# Side-chain substitutions in a nanobody against a DUF4296 protein

The nanobody covers a mostly helical surface of a DUF4296 domain-containing protein from a Saprospiraceae bacterium. This surface combines the middle of the target chain with its C-terminal end, and mixes hydrophobic side chains with polar and charged ones.

Target sequence: MKHWLCLLALGVCLLASSCSEETTLVIPEEELVPVLVDIHLAEAMAQKLYGELKDTVSQTYYEQIFTIHHITREQFDEAYQQLQDDPKLMFQVYEKVLEEINRQEAQVK

Starting nanobody: QVQLQESGGGLVQAGGSLRLSCAASGSISNFLLTTWYRQAPGKQREWVATMLRFGSIVYASSVEGRFTLSRDNAKNTVYLQMNSLKPEDTAVYYCNLDGGSGSYWGQGTQVTVSS

Folding the sequences together gives this model.
Amino acid sequence: MKHWLCLLALGVCLLASSCSEETTLVIPEEELVPVLVDIHLAEAMAQKLYGELKDTVSQTYYEQIFTIHHITREQFDEAYQQLQDDPKLMFQVYEKVLEEINRQEAQVK
Amino acid sequence: QVQLQESGGGLVQAGGSLRLSCAASGSISNFLLTTWYRQAPGKQREWVATMLRFGSIVYASSVEGRFTLSRDNAKNTVYLQMNSLKPEDTAVYYCNLDGGSGSYWGQGTQVTVSS
Repeated sequence: MKHWLCLLALGVCLLASSCSEETTLVIPEEELVPVLVDIHLAEAMAQKLYGELKDTVSQTYYEQIFTIHHITREQFDEAYQQLQDDPKLMFQVYEKVLEEINRQEAQVK
Repeated sequence: QVQLQESGGGLVQAGGSLRLSCAASGSISNFLLTTWYRQAPGKQREWVATMLRFGSIVYASSVEGRFTLSRDNAKNTVYLQMNSLKPEDTAVYYCNLDGGSGSYWGQGTQVTVSS
């Protein structure tokens, strides 16, 4: 008789855990979005560059961005892996990233 | 639509200094790249220095240690301090702002370094 109550209590705990399937990013979304924006803008510009300028920019922009945003490479890699493991969250984050990129490009036109 | 105006060029003796300015008609803080190029007669345009939007600065090896790039966001102006000038630095110097989808150029300012 008490085995059924323990199984029901365990099942309720599992269902409650399933109801909170939201990934907790190691870098909060509101901080991660600007980082991703800067990375993608820098990558897009580096593709248009040549010679010594391209080599120098390509070698340095990640660490420069991490320094400005006060994060480490390790924190970023973990956060990005979390996005790759949660496609819904990745879509939500990248909607905001693309929106912000478009907003910034409009300001320089 | 951003308009750029270079100034500060001129004639200087070798070993001397000049400060170039690039004044923009609008905000410069959102451009991805702020770059100085130079072009001598009969030569291809040469990269000199670039500031990334994040404030980081990179220099061509030919000018590193002699030239300093800076900006004043409140004045929407980029500066190129050129020290220890050599005759090889003689060129028209161009300012470029690049925002990803488009870029803006000034008309250039002549720098002439005599020996």

All structures and rankings here are computed, so any statement about binding is a prediction and not a measurement. Residues are numbered sequentially along each chain, not by an antibody scheme. Each step makes substitutions in the nanobody that is the running best and is compared with it.

## 1. Phe54Trp + Ser56Ala

In CDR2, Phe54 lies against target Asp38, Ala42, Ile65 and Ile68, and Ser56 against target Gln64. The pair ranks far higher and becomes the running best. Trp54 keeps these contacts, reaches target Leu41 and hydrogen-bonds to Asp38. Ala56 still meets Gln64, while binder Asn30 loses its hydrogen bond to target Gln107. The indole probably suits a hydrophobic site with an acidic edge, although the two substitutions are not separated here.

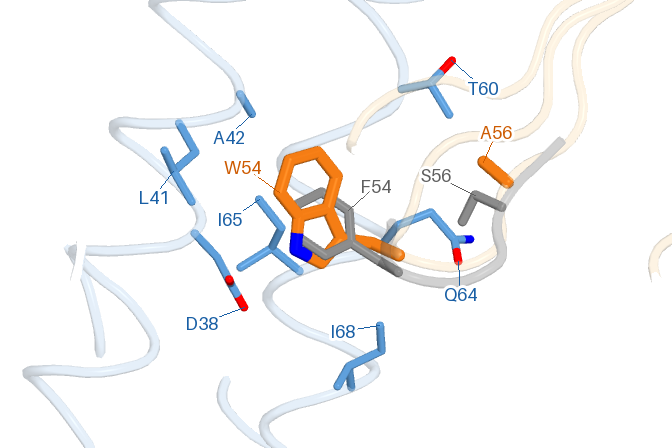
Phe54Trp + Ser56Ala near target Asp38, Leu41, Gln64 and Ile65, with old side chains gray, new ones orange and target residues blue. Dashes in these pictures mark polar contacts in a single prediction; the text follows the consensus of the predictions, so the two can differ.

## 2. Val58Gln + Gly99Tyr

Val58 in CDR2 contacts target Thr56, and Gly99 in CDR3 grazes target Val108. This variant ranks far lower. Gln58 adds target Leu53, and Tyr99 spreads over target Glu105, Val108 and Lys109. New hydrogen bonds form nearby, but framework residues Trp47 and Ser61 lose target Glu52. Gains at one end of the interface may come at the expense of the other.

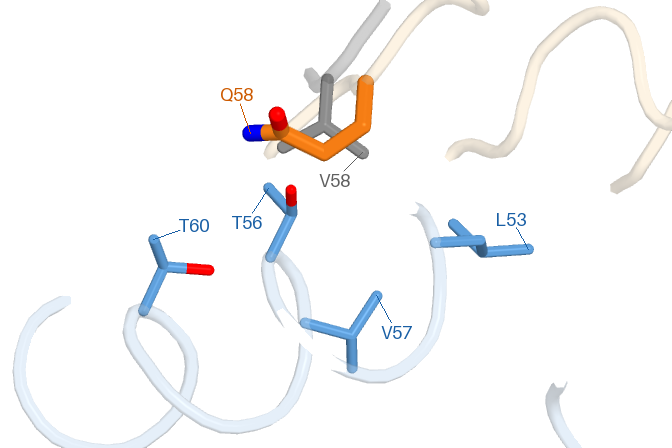
Val58Gln beside target Leu53, Thr56, Val57 and Thr60.

## 3. Arg53Asp + Tyr104Lys

Arg53 in CDR2 hydrogen-bonds to target Gln104, while Tyr104 in CDR3 lightly touches target Val108 and Lys109. The result ranks far lower. The complex cannot be modelled reliably, so its contacts are unknown. Repulsion between the new aspartate and target Asp38 is one plausible cause.

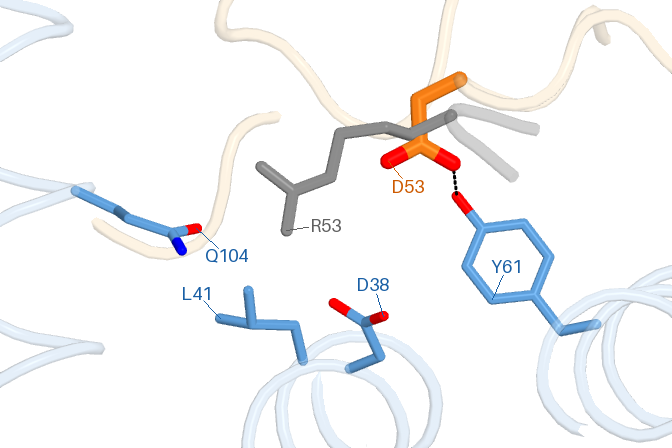
Arg53Asp with target Asp38, Leu41, Tyr61 and Gln104.

## 4. Trp54Tyr

Trp54 hydrogen-bonds to target Asp38 and sits among Leu41, Ala42, Ile65 and Ile68. With tyrosine, the design ranks lower. The nanobody docks differently, with Tyr54 against target Pro34, Val37, Asp38 and His69 and hydrogen-bonded to Asp38 and Glu100. A phenol apparently cannot replace the indole's combination of shape and donor position in the original site.

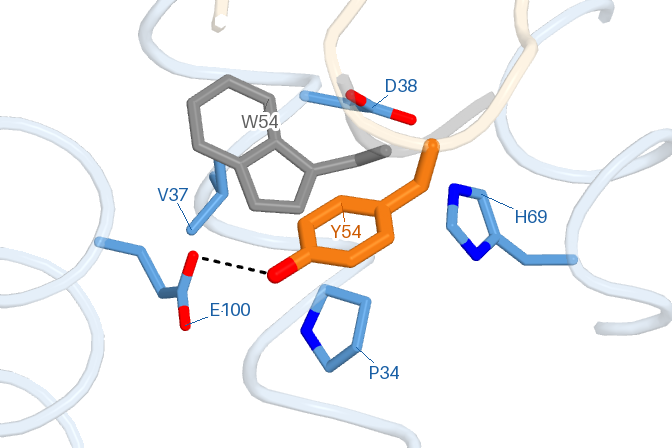
Trp54Tyr, with the old binder laid onto the new pose, near target Pro34, Val37, Asp38, His69 and Glu100.

## 5. Leu32Trp + Gly55Leu

Leu32 in CDR1 rests on target Leu41 and Met45, and Gly55 in CDR2 just reaches target Gln64. Together the substitutions rank lower. Trp32 adds target Glu105, but Leu55 finds no stable partner. Binder Leu33 loses target Leu49, and Trp54 loses Leu41 and its hydrogen bond to Asp38. The added bulk may displace neighbours that already fit.

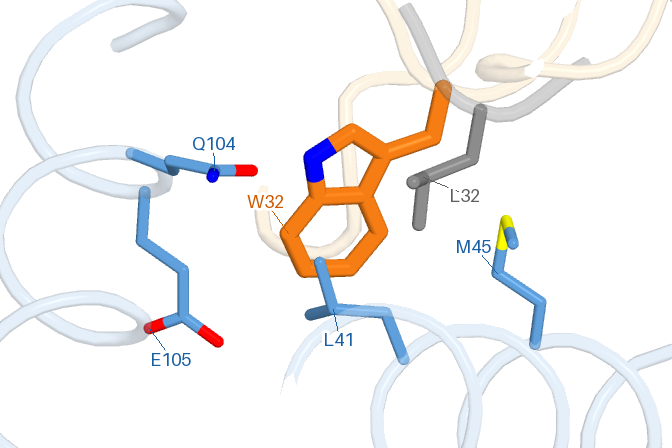
Leu32Trp beside target Leu41, Met45 and Glu105.

## 6. Gly102Val

Gly102 in CDR3 has no consistent contact with the target. Valine ranks higher and is carried forward. It lies against target Val108 and Lys109, while binder Asn30 regains Gln107 and binder Tyr104 hydrogen-bonds to the Val108 backbone. A compact hydrophobic side chain likely helps seat CDR3 on the target's C-terminal end.

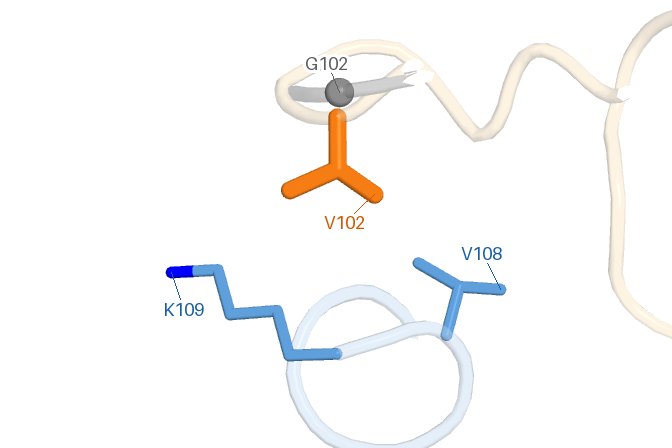
Gly102Val beside target Val108 and Lys109.

## 7. Tyr104Met

Binder Tyr104 hydrogen-bonds to the backbone of target Val108. The methionine variant ranks lower. Met104 makes no lasting target contact and has no hydroxyl to donate that bond, which probably explains the decline.

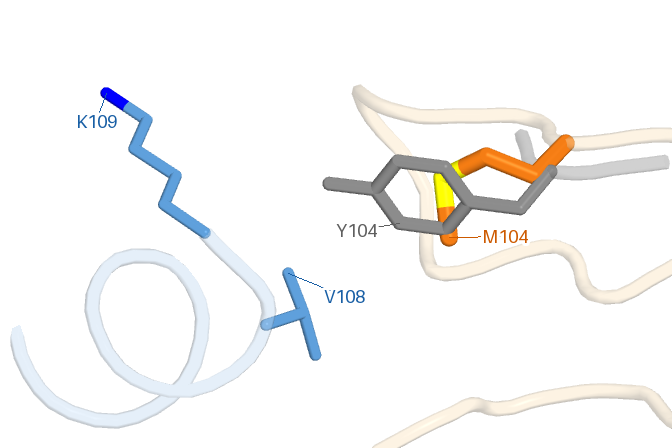
Tyr104Met near target Val108 and Lys109.

## 8. Asn30Ala + Phe31Leu

In CDR1, Asn30 touches and hydrogen-bonds to target Gln107, and Phe31 leans on target Val108. This step ranks far lower. Ala30 has no regular partner, Leu31 touches target Gln104, Gln107 and Val108, and binder Trp54 loses Leu41. The aromatic ring may cover Val108 better than leucine does, but its contribution is not isolated.

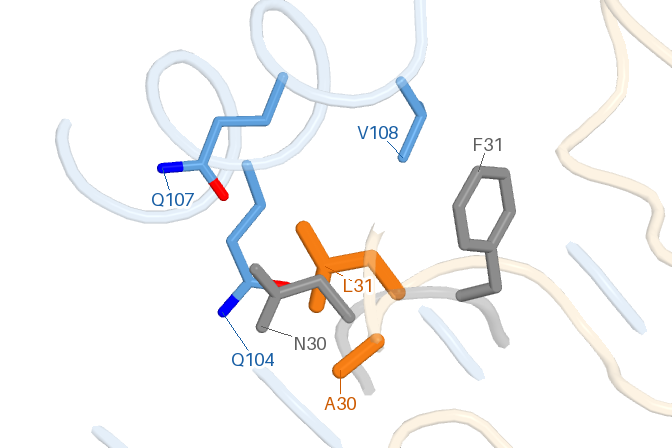
Asn30Ala + Phe31Leu near target Gln104, Gln107 and Val108.

## 9. Leu32Phe + Ser101Trp

Leu32 contacts target Leu41 and Met45, while Ser101 in CDR3 brushes target Lys109. The combination ranks lower. Phe32 keeps the same partners, and Trp101 spans target Leu41, Ile101, Gln104, Glu105, Val108 and Lys109. Binder Trp54 loses Leu41, which suggests that the new rings crowd this area despite their broad contact.

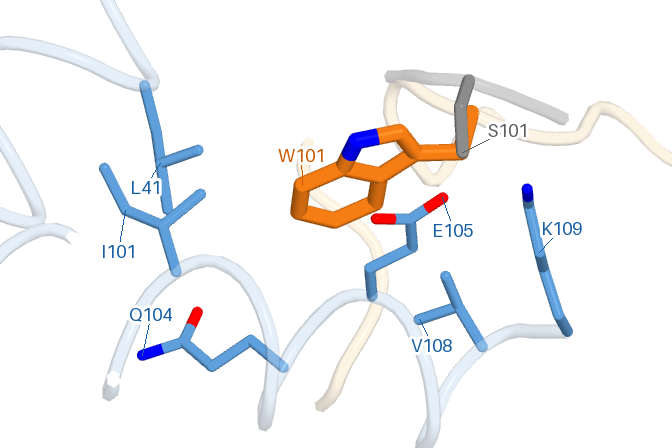
Ser101Trp among target Leu41, Ile101, Gln104, Glu105 and Val108.

## 10. Leu32Ala + Arg53Asn

Leu32 covers target Leu41 and Met45, and in the running best Arg53 forms a salt bridge with target Asp38 and a hydrogen bond to Gln104. The shortened pair ranks far lower. Ala32 only skims Met45, and Asn53 keeps Gln104 without the salt bridge. Binder Leu33 and Trp54 also lose contacts. Reduced hydrophobic burial and the missing charge could both contribute.

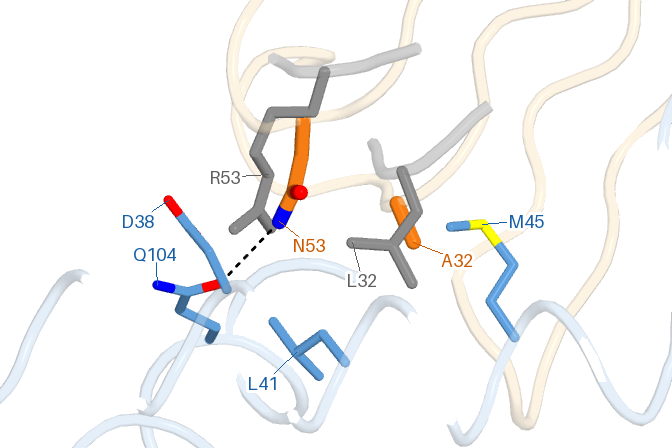
Leu32Ala + Arg53Asn with target Asp38, Leu41, Met45 and Gln104.

## 11. Asn30Gln

Asn30 hydrogen-bonds to target Gln107. The longer amide ranks about the same, and the running best stays unchanged. Gln30 trades Gln107 for contact with target Val108, which suggests that this hydrogen bond is replaceable.

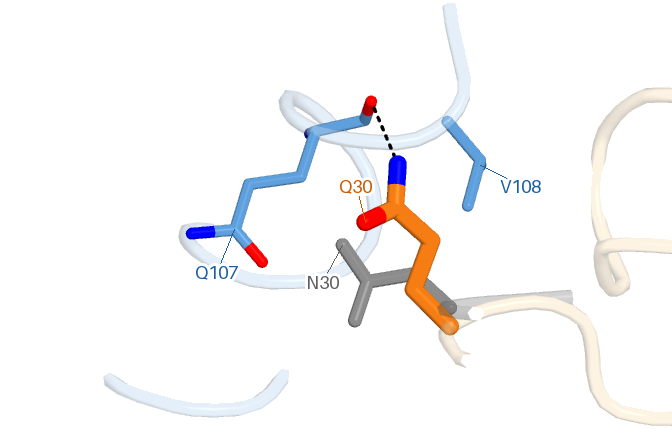
Asn30Gln beside target Gln107 and Val108.

## 12. Asn30Arg + Val58Ala

Asn30 engages target Gln107, and Val58 sits on target Thr56. The design ranks far lower with these substitutions. Both new residues still touch those partners, but the hydrogen bond to Gln107 disappears, as does one from binder Ser61 to target Glu52. These modest changes do not readily explain so large a drop.

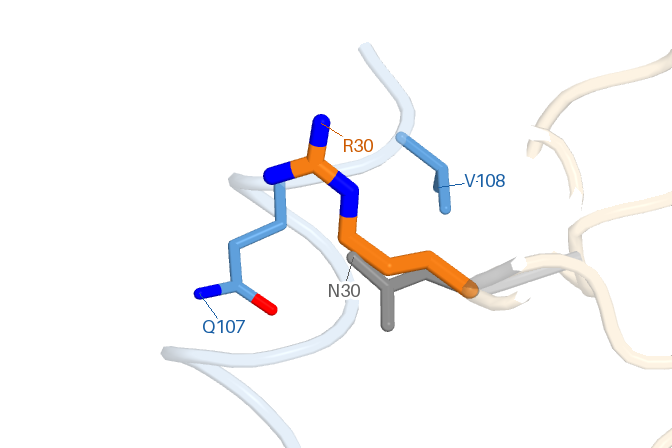
Asn30Arg beside target Gln107 and Val108.

## 13. Leu33Phe

Leu33 in CDR1 lies against target Met45 and Leu49. Phenylalanine ranks far lower. It keeps both partners and adds target Val57. Target Met45 gains contact with binder Asp98 but loses Trp54, and the hydrogen bond from Asn30 to Gln107 breaks. The rigid ring is probably too large to fit without disturbing its surroundings.

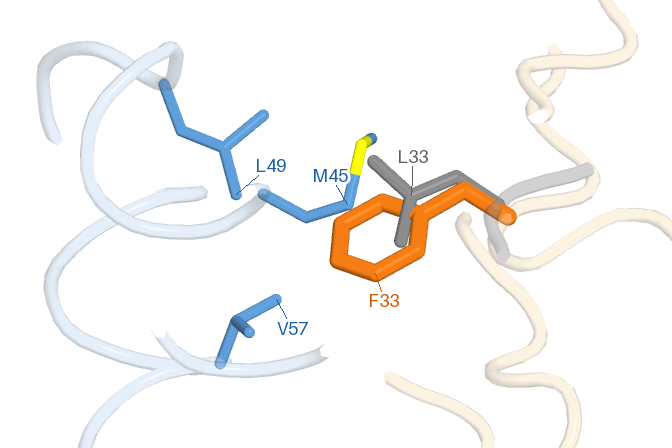
Leu33Phe among target Met45, Leu49 and Val57.

## 14. Ala56Tyr + Gly100Thr

Ala56 touches target Gln64, and Gly100 in CDR3 makes a backbone hydrogen bond to target Lys48. The variant ranks far lower. Both interactions persist, and Thr100 adds hydrogen bonds to target Glu105. However, binder Trp54 loses Leu41 and its bond to Asp38, and binder Val102 loses Lys109. A bulky Tyr56 may unsettle nearby Trp54, though either substitution could be responsible.

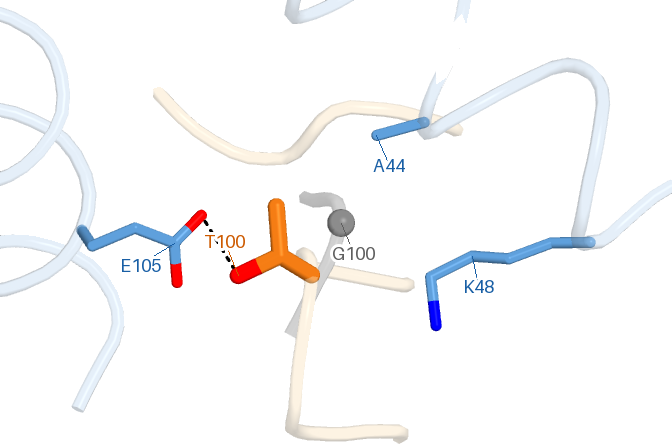
Gly100Thr near target Ala44, Lys48 and Glu105.

## 15. Arg53Gln

Arg53 links target Asp38 and Gln104 through a salt bridge and a hydrogen bond. This single substitution ranks far lower. Gln53 makes neither interaction and has only marginal contact with target Leu41 and Gln104. As steps 3 and 10 also suggest, the position appears to need arginine's charge and reach.

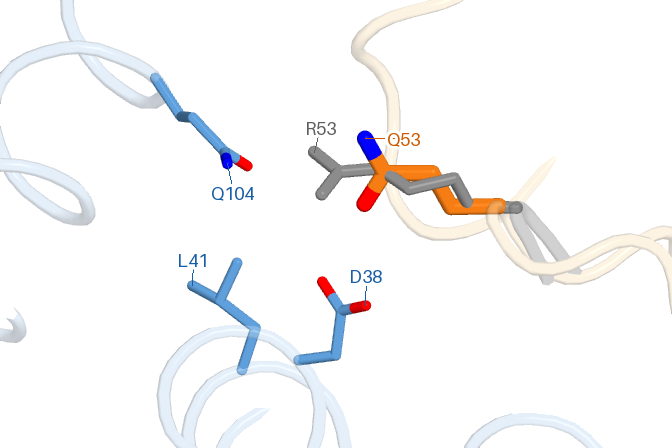
Arg53Gln with target Asp38, Leu41 and Gln104.

## 16. Asn30His + Leu52Arg

Asn30 hydrogen-bonds to target Gln107, and Leu52 in CDR2 nestles against target Val57 and Tyr61. The pair ranks far lower. His30 touches Gln107 without the bond. Arg52 keeps Val57 and hydrogen-bonds to target Thr60 but leaves Tyr61, while binder Ala56 loses Gln64. Placing a charge on this hydrophobic patch is a likely cost, although it is not tested alone.

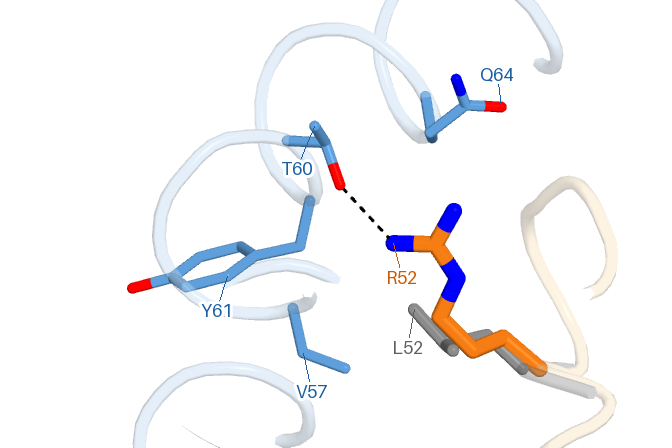
Leu52Arg near target Val57, Thr60, Tyr61 and Gln64.

## 17. Gly99Ser + Gly100Val

Gly99 grazes target Val108, and Gly100 bonds through its backbone to target Lys48. This step ranks higher and becomes the running best. Ser99 hydrogen-bonds to target Glu105. Val100 keeps the Lys48 bond, adds a backbone bond to Glu105 and rests against target Ala44 and Glu105. Elsewhere in the binder, Trp54 trades Met45 for Tyr61, Asp98 picks up Met45, and Asn30 leaves Gln107. The pair probably helps by anchoring CDR3 around Glu105 with little added bulk.

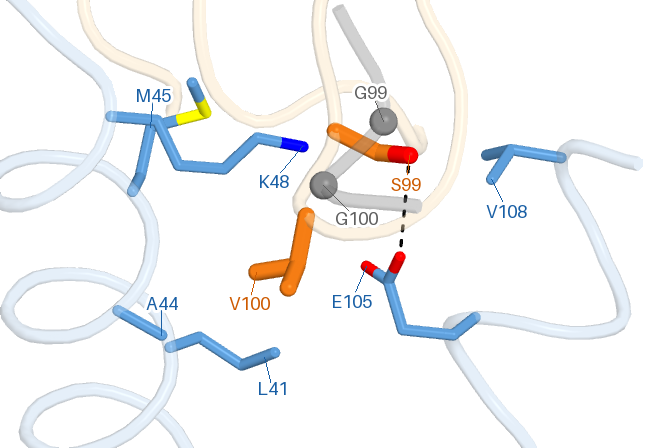
Gly99Ser + Gly100Val near target Ala44, Lys48, Glu105 and Val108.

## 18. Val100Gly + Val102Asp

Val100 engages target Ala44, Lys48 and Glu105, and Val102 covers target Val108. Without the valines, the design ranks far lower. Gly100 retains only the Lys48 bond, and Asp102 scarcely reaches target Lys109. Binder Ser99 loses its bond to Glu105, and Trp54 loses Tyr61. The valines likely supply hydrophobic contact while positioning the loop for hydrogen bonding.

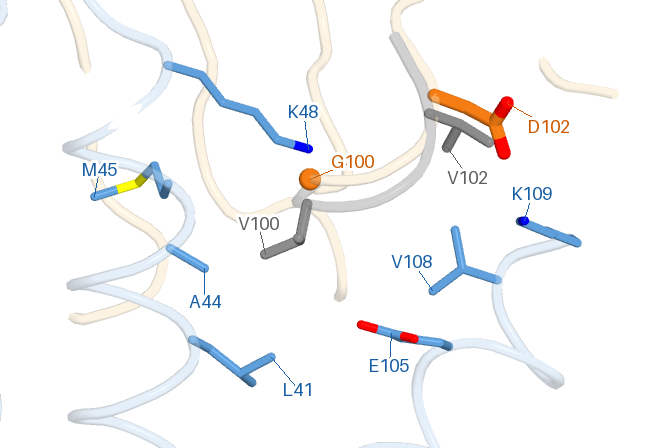
Val100Gly + Val102Asp near target Ala44, Lys48, Glu105, Val108 and Lys109.

## The final design and what the target favors

The best design is that of step 17, carrying Phe54Trp + Ser56Ala + Gly99Ser + Gly100Val + Gly102Val. It ranks far higher than the start, and its interface is predicted with confidence.

Final nanobody: QVQLQESGGGLVQAGGSLRLSCAASGSISNFLLTTWYRQAPGKQREWVATMLRWGAIVYASSVEGRFTLSRDNAKNTVYLQMNSLKPEDTAVYYCNLDSVSVSYWGQGTQVTVSS

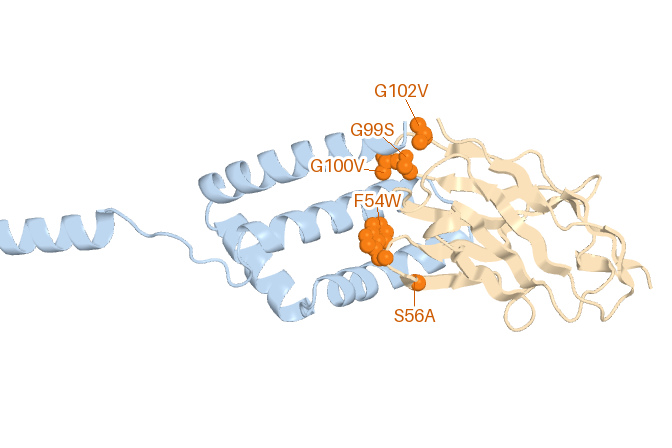
The final complex, with the target pale blue, the binder pale orange and side chains that differ from the start as orange spheres.

In CDR2, the predictions favor Arg53 to reach target Asp38 and Gln104, and Trp54 to hydrogen-bond to Asp38 while covering Ala42, Ile65 and Ile68. Single substitutions support both choices. They also favor leucines at binder positions 32, 33 and 52, over the hydrophobic surface of target Leu41, Met45, Leu49, Val57 and Tyr61, although only position 33 is tested alone. Support for Phe31, a small residue at 56 and Val58 comes from paired substitutions.

In CDR3, the predictions favor compact side chains: Ser99 and Val100 around target Glu105, and Val102 on target Val108. Binder Tyr104 adds a hydrogen bond to the Val108 backbone. The bond from binder Asn30 to target Gln107 appears dispensable.

The predictions disfavor removing the positive charge at 53, replacing the interface leucines with aromatic, charged or very small residues, and stripping the valines from CDR3. Large side chains that add contacts repeatedly rank lower when existing ones are lost, particularly those of Trp54 or those between the framework and target Glu52.